Biochemist: The target is a bacterial putative death on curing protein.

Target sequence: MTTPVWINEQDVLAIHERLIFLHGGASGIRDRNLLKSALARPLNFSVYDQQSDIFLLAATYTSGILQNHPFVDGNKRTGFVIGVLFLELNGYKFIANEEDSAQAIISLAEGSLDELGFRLFIEHNSIAT

Starting antibody Fv, numbered sequentially along each chain: VH: QVQLQESGPGLVKPSETLSLTCTVSGFSLKNYEWHWVRQAPGKGLEWLGVITGKGKTKYNTPFTSRLTISVDTSKNQFSLKLSSVTAADTAVYYCARLGIIPSDHWGQGTLVTVSS VL: EIVLTQSPDFQSVTPKEKVTITCRASQSVLIFFHWYQQKPDQSPKLLIKHIRFLDSGIPSRFSGSGSGTDFTLTINSLEAEDAATYYCQQGKNLQYTFGQGTKLEIK

Co-folded model of the target and the binder:
Amino acid sequence: MTTPVWINEQDVLAIHERLIFLHGGASGIRDRNLLKSALARPLNFSVYDQQSDIFLLAATYTSGILQNHPFVDGNKRTGFVIGVLFLELNGYKFIANEEDSAQAIISLAEGSLDELGFRLFIEHNSIAT
Amino acid sequence: QVQLQESGPGLVKPSETLSLTCTVSGFSLKNYEWHWVRQAPGKGLEWLGVITGKGKTKYNTPFTSRLTISVDTSKNQFSLKLSSVTAADTAVYYCARLGIIPSDHWGQGTLVTVSS
Amino acid sequence: EIVLTQSPDFQSVTPKEKVTITCRASQSVLIFFHWYQQKPDQSPKLLIKHIRFLDSGIPSRFSGSGSGTDFTLTINSLEAEDAATYYCQQGKNLQYTFGQGTKLEIK
């Protein structure tokens, strides 16, 4: 039984502020409850869905931020970075190039790639460390 | 493969400006943090500041009045200028790519001596 | 400014011994905490990222632990090539700081 290392709200807020500094956009939280809800979803999957894995939980972090849109700006970048960070905290290195990653995130945000498809993208581009 | 290389004068007179350039090869400056770190002889590492590919900067507080970091994306370079130097600014200067998800890279370092 | 304080400043050790280096942050650095190794006349080398995860190619005798403000680097069976200076580093909010360093020498 692996116990995942979870990403908490303070980590996500710090990451978001840093990404706004790097890439621009308006700072700030649009809806803090939507942020809390997005971050609770991977924990709920791990408790109530025994078929969840690290790749699905990482995908759920990313898709939760994209779906809930809790920030004024930077939701795509924040969602992606916290998903990748979750992988790396849990024994995987993410190796996709920037172009493939950007396309996968755009596809997930537009709905042409669903969460399970994004999980497969993550698994295909992750190596155990 | 990403490579970073520091260049600039190894000797600078007191009260003058220390000027260094970091040339990045094998990777674009876009979307990354580019850092300057120094190490005085026999001392520890000291972070100086960061610049983004879009030119936003953040400096270590003691250096805010003397330090300028700039970027030239057409040459794939970023630069450091430290004004009004004294002997205390003698150090090995490193450029580095650091980040939230580490895959950091460091230059080999260049010694700058401040001496009359 | 977040101050990182390492202990000890210096340690002379026998090969095969277990070595422990600590780092204390003046405030929580969350997960933005890393360890670097620096050998004489070389650039720093990333050793451990995000508190406890070894960088690629780093031997398994190295490990990291801790949370929040208190962090530990452990070398379970010291090898001769581990003689180096070790730095903790934090990057919370793009205000990077390093610990003062811990120099390890082989007896």

Structural biologist: The structures are modelled, and the binding effects estimated from them have not been tested experimentally.

Biochemist: What do heavy I100V in CDR-H3 and light S56G in CDR-L2 do?

Structural biologist: Together they are predicted to weaken binding, so the starting design remains the baseline. Heavy I100 rests against target I15, R18 and L19, whereas the shorter valine reaches only R18. Light G56 gives up a faint contact with target K93, and heavy N31 loses its hydrogen bond to target H23. Reduced hydrophobic packing is a plausible cause.

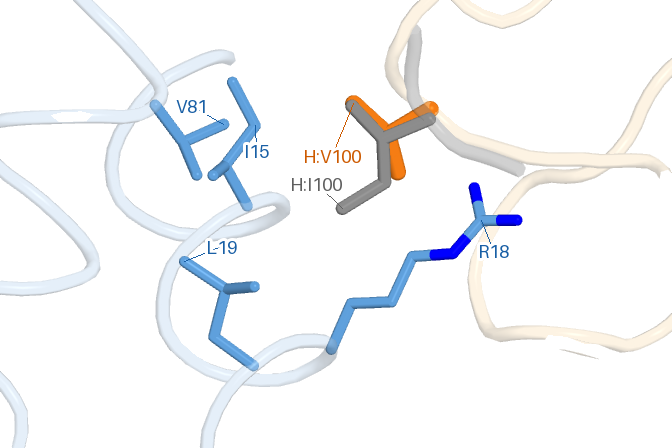
Heavy I100V, with the old side chain gray, the new one orange, and target I15, R18, L19 and V81 blue. Each close-up shows one of several predicted models, with close polar atoms joined by dashes; the discussion ignores those that don't recur across predictions.

Biochemist: How about heavy E33R in CDR-H1 with light I31L in CDR-L1?

Structural biologist: This mutant is expected to be a much weaker binder. In the baseline, heavy E33 forms a salt bridge with target R18, and light I31 meets target D11 and L85. The mutant cannot be placed reliably, so its contacts are unknown. Repulsion between arginines is a reasonable guess, though the light edit may contribute.

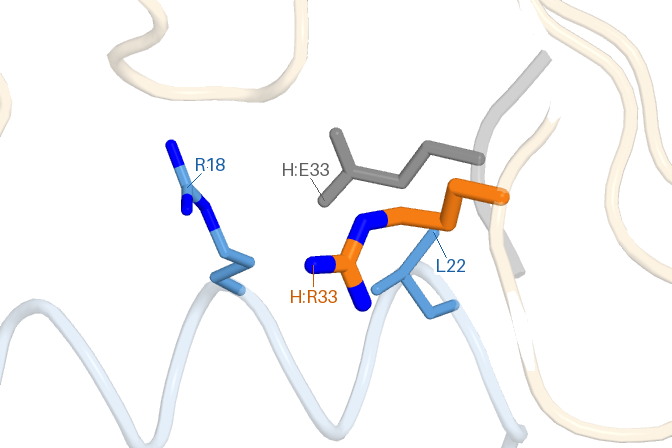
Heavy E33R beside target R18 and L22.

Biochemist: And heavy N31R in CDR-H1 with light L94F in CDR-L3?

Structural biologist: The pair is predicted to be severely damaging. Heavy N31 normally hydrogen-bonds to target H23, while light L94 lies against target R18 and F21. The bulkier replacements may not fit, but no trustworthy arrangement of the complex emerges to show whether either clashes.

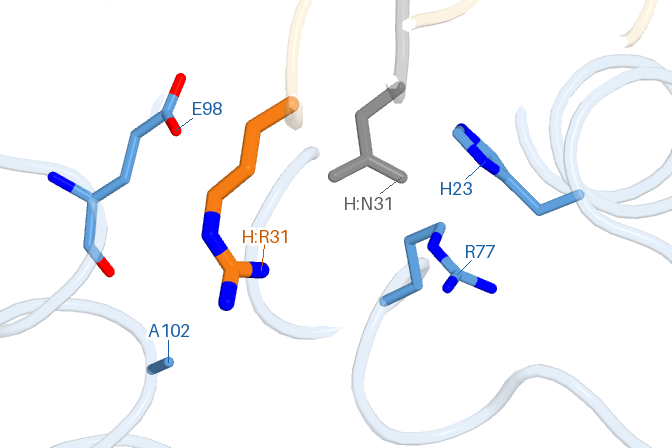
Heavy N31R with target H23, R77, E98 and A102.

Biochemist: What happens with heavy K56R in CDR-H2 and heavy I101L in CDR-H3?

Structural biologist: The modelled interaction gets stronger, and this mutant becomes the baseline. Heavy R56 contacts target F21, as the lysine does. Heavy L101 keeps target V84 but trades E88 for L85, perhaps a more suitable partner for a nonpolar side chain. The gain comes despite losing the hydrogen bond from heavy N31 to target H23, and neither edit can be credited alone.

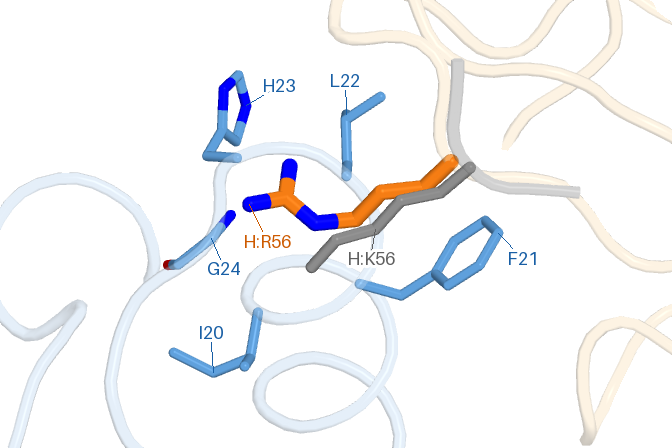
Heavy K56R near target I20 through G24.

Biochemist: What about heavy E33A with heavy P102G in CDR-H3?

Structural biologist: They are predicted to be tolerated, with little change, and are not carried forward. Alanine gives up the salt bridge to target R18 and only grazes target L22. Heavy position 102 makes no consistent contact either way. The salt bridge may be dispensable, unless the glycine compensates by loosening the loop.

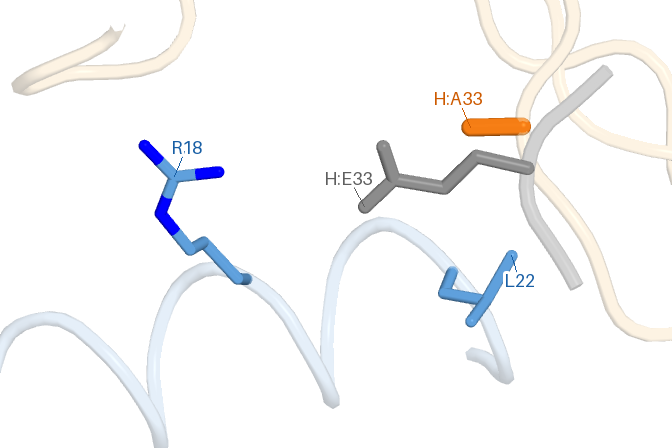
Heavy E33A with target R18 and L22.

Biochemist: How do light L30G in CDR-L1 and light L94I fare?

Structural biologist: The combination is predicted to be advantageous, and both edits join the baseline. Light L30 leans on target Q10, while glycine just brushes target D11. Light I94 keeps target F21 but here loses R18. The contacts do not explain the improvement, since packing decreases at both positions.

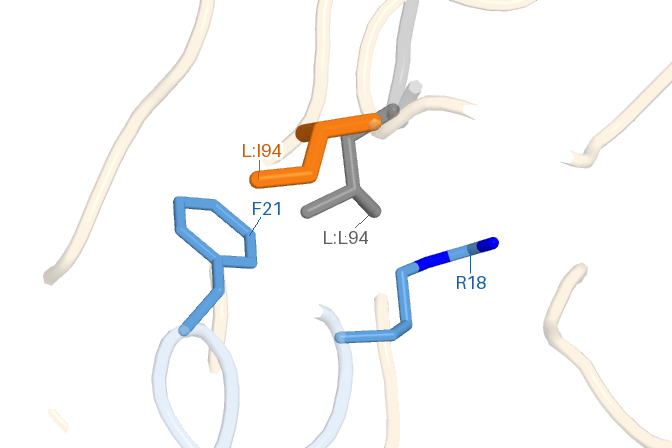
Light L94I beside target R18 and F21.

Biochemist: What does heavy G99Y in CDR-H3 do by itself?

Structural biologist: It is predicted to weaken binding. Tyrosine, like glycine, makes only glancing contact with target R18. Light F53 gains target V5, but the backbone of light G91 loses its hydrogen bond to target R18. The ring may disturb its neighbours while adding little of its own.

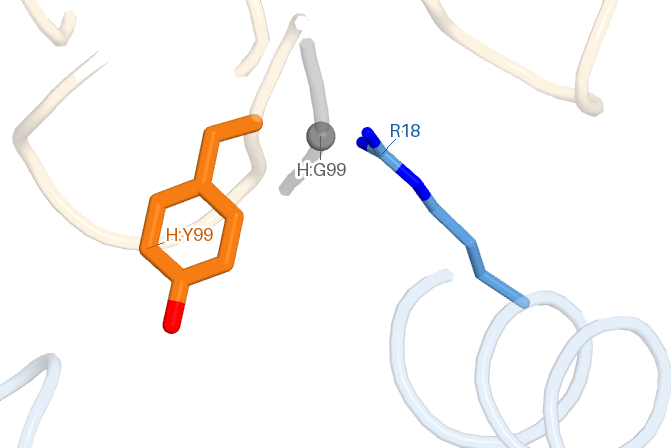
Heavy G99Y near target R18.

Biochemist: And heavy I100P?

Structural biologist: The modelled interaction gets far weaker. Isoleucine covers target I15 and R18 in this baseline, whereas proline meets target L22 instead. Heavy L101 also comes away from target L85, and light Y96 stops packing against target R18. Proline restricts the backbone, so it probably reshapes the loop as well as removing a useful side chain.

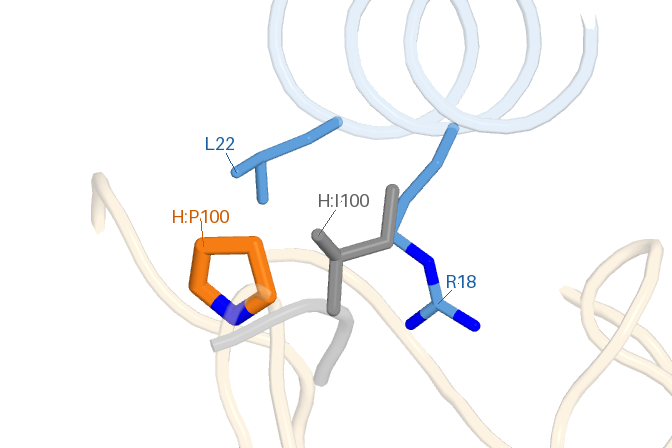
Heavy I100P with target R18 and L22, the old binder superimposed on the new pose.

Biochemist: What comes of heavy E33L?

Structural biologist: That edit is predicted to be damaging. Leucine exchanges the salt bridge for packing against target F21 and L22. Light F32 gains target R18 and light I94 gains target E17, but hydrogen bonds disappear between light Y96 and target R18, and between heavy Y32 and target E98. Since the alanine mutant is tolerated, this wider rearrangement seems a likelier cause than the missing charge alone.

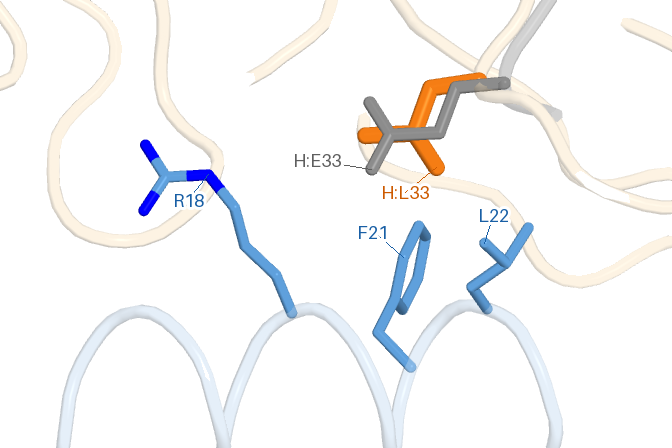
Heavy E33L with target R18, F21 and L22.

Biochemist: How does light G91S in CDR-L3 turn out?

Structural biologist: It is predicted to strengthen binding and enters the baseline. Serine preserves the backbone hydrogen bond to target R18, and the backbone of light N93 now bonds to that arginine too. Being less flexible than glycine, serine may hold the loop in a shape that presents its carbonyls to the positive charge.

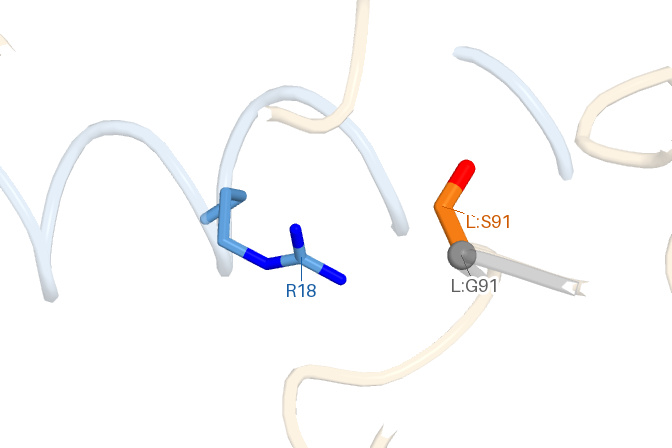
Light G91S beside target R18.

Biochemist: What about heavy T52M in CDR-H2 with light G30Y?

Structural biologist: The result is expected to be a weaker binder. Heavy T52 sits against target F21 and L22, while methionine shifts to L22 and H23. Light Y30 reaches target Q10 and A14, where glycine only skims D11. Packing grows elsewhere too, but heavy V50 loses target F21, heavy N31 loses target H23, and heavy Y32 loses its hydrogen bond to target E98. The added bulk may displace more useful interactions.

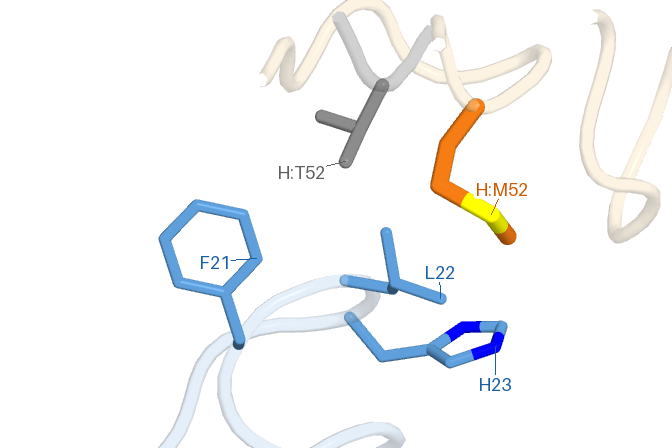
Heavy T52M near target F21, L22 and H23.

Biochemist: And heavy F27N in CDR-H1 with heavy R56W?

Structural biologist: These are predicted to weaken binding. Tryptophan extends the arginine's contact with target F21 across L22, H23 and G24, and the backbone of light K92 gains a hydrogen bond to target R18. Heavy N27 loses only a marginal contact with target E98. Those changes do not account for the decline, though heavy F27 might support its own loop.

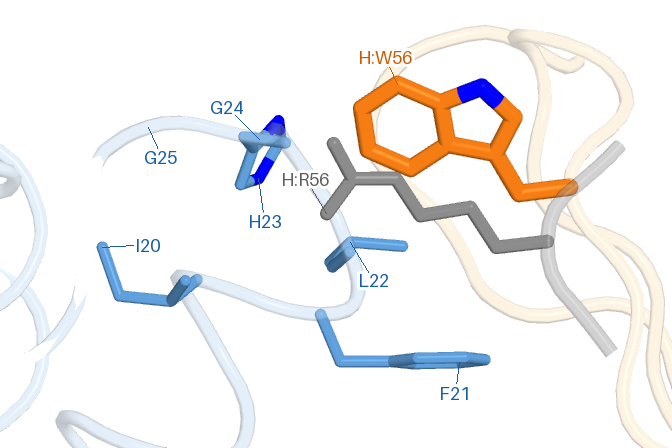
Heavy R56W alongside target I20 through G25.

Biochemist: What is the effect of heavy V50F in CDR-H2 with light I31Y?

Structural biologist: They are predicted to be highly damaging. Heavy F50 still meets target F21, but heavy T52 no longer does. Light position 31 moves from target D11 and L85 to V5 and L89. Heavy E33 loses packing with target R18, light F32 loses target A14, and heavy K54 approaches the similarly charged target R77. One or both rings may push the interface out of register.

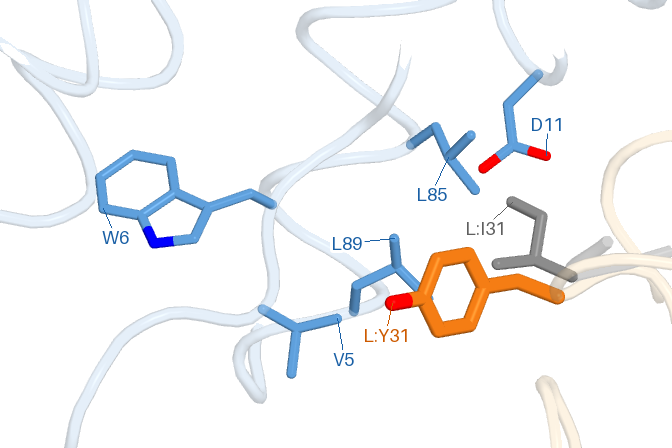
Light I31Y with target V5, W6, D11, L85 and L89.

Biochemist: How about heavy I100T with light I94H?

Structural biologist: The modelled interaction gets weaker. Heavy T100 retains target R18 but loses I15. Light I94 contacts target R18 and F21 in the current baseline, whereas histidine contacts E17 and F21, and light N93 loses its backbone bond to target R18. Both edits add polarity where aliphatic packing seems preferred, but their effects cannot be separated.

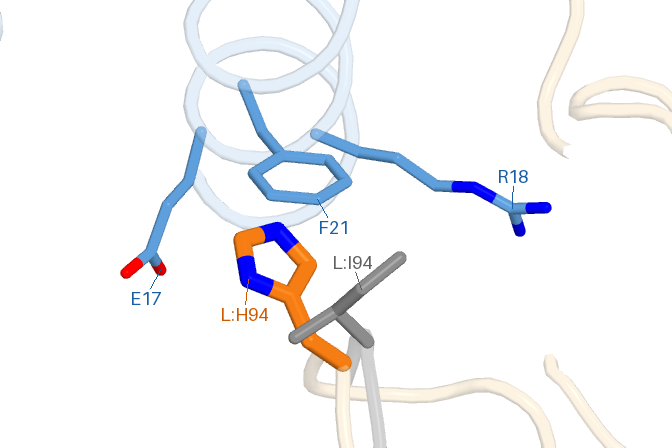
Light I94H near target E17, R18 and F21.

Biochemist: What do light R52H in CDR-L2 and light Y96R in CDR-L3 do?

Structural biologist: Predicted binding is essentially unchanged, so the baseline stays. Light H52 drops a slight contact with target V5. Light R96 replaces tyrosine's hydrogen bond and packing at target R18 with a nearby positive charge. Light N93 loses its bond to that residue, heavy E33 its packing there, and light H50 its contact with target L85. Heavy I100 and L101 gain target L19 and V84, respectively, which may compensate, but the tolerance is not well explained.

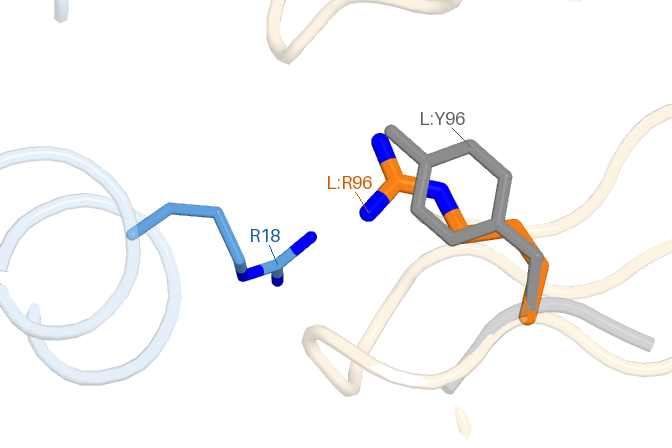
Light Y96R beside target R18.

Biochemist: Which design comes out best overall?

Structural biologist: The one carrying heavy K56R and I101L with light L30G, G91S and I94 in place of leucine. It is expected to be a much stronger binder than the start, and its interface is confidently modelled.

Final design: VH: QVQLQESGPGLVKPSETLSLTCTVSGFSLKNYEWHWVRQAPGKGLEWLGVITGKGRTKYNTPFTSRLTISVDTSKNQFSLKLSSVTAADTAVYYCARLGILPSDHWGQGTLVTVSS VL: EIVLTQSPDFQSVTPKEKVTITCRASQSVGIFFHWYQQKPDQSPKLLIKHIRFLDSGIPSRFSGSGSGTDFTLTINSLEAEDAATYYCQQSKNIQYTFGQGTKLEIK

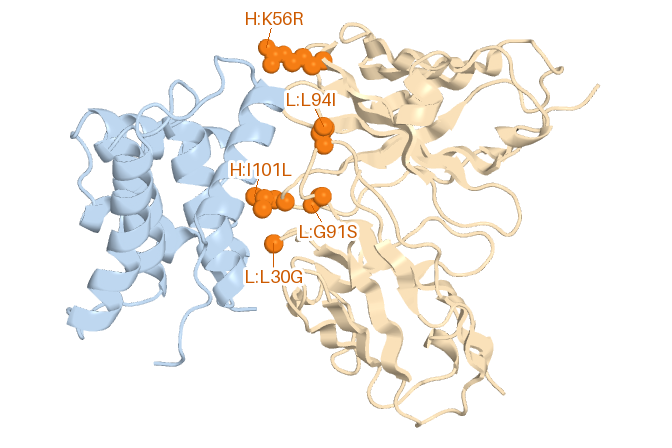
The whole final complex, with the target pale blue, the binder pale orange, and side chains that differ from the start as orange spheres.

Biochemist: So what does this target want from a binder?

Structural biologist: The predictions favor surrounding target R18 with hydrogen-bond acceptors, notably the backbones of light S91 and N93. Light G91S is the only improvement isolated to a single edit. Heavy E33 and light Y96 also engage that arginine, although each is replaced without clear cost in a paired mutant.

They also favor moderately sized side chains against the target's hydrophobic helical surfaces: heavy I100 on target I15, heavy L101 on target V81 and L85, light I31 on target L85, and heavy V50, heavy T52 and light I94 around target F21, joined by the longer heavy R56. Light F32, H50 and F53 supply rings against target I15, L85 and L89, while heavy Y32 and K54 hydrogen-bond to target E98 and the H23 backbone.

They disfavor proline at heavy 100, tyrosine at heavy 99 and leucine at heavy 33. Paired edits also caution against shortening heavy I100, placing arginine at heavy 33, or crowding target F21 with larger residues. Extra contacts alone do not ensure stronger predicted binding, especially when they displace existing ones.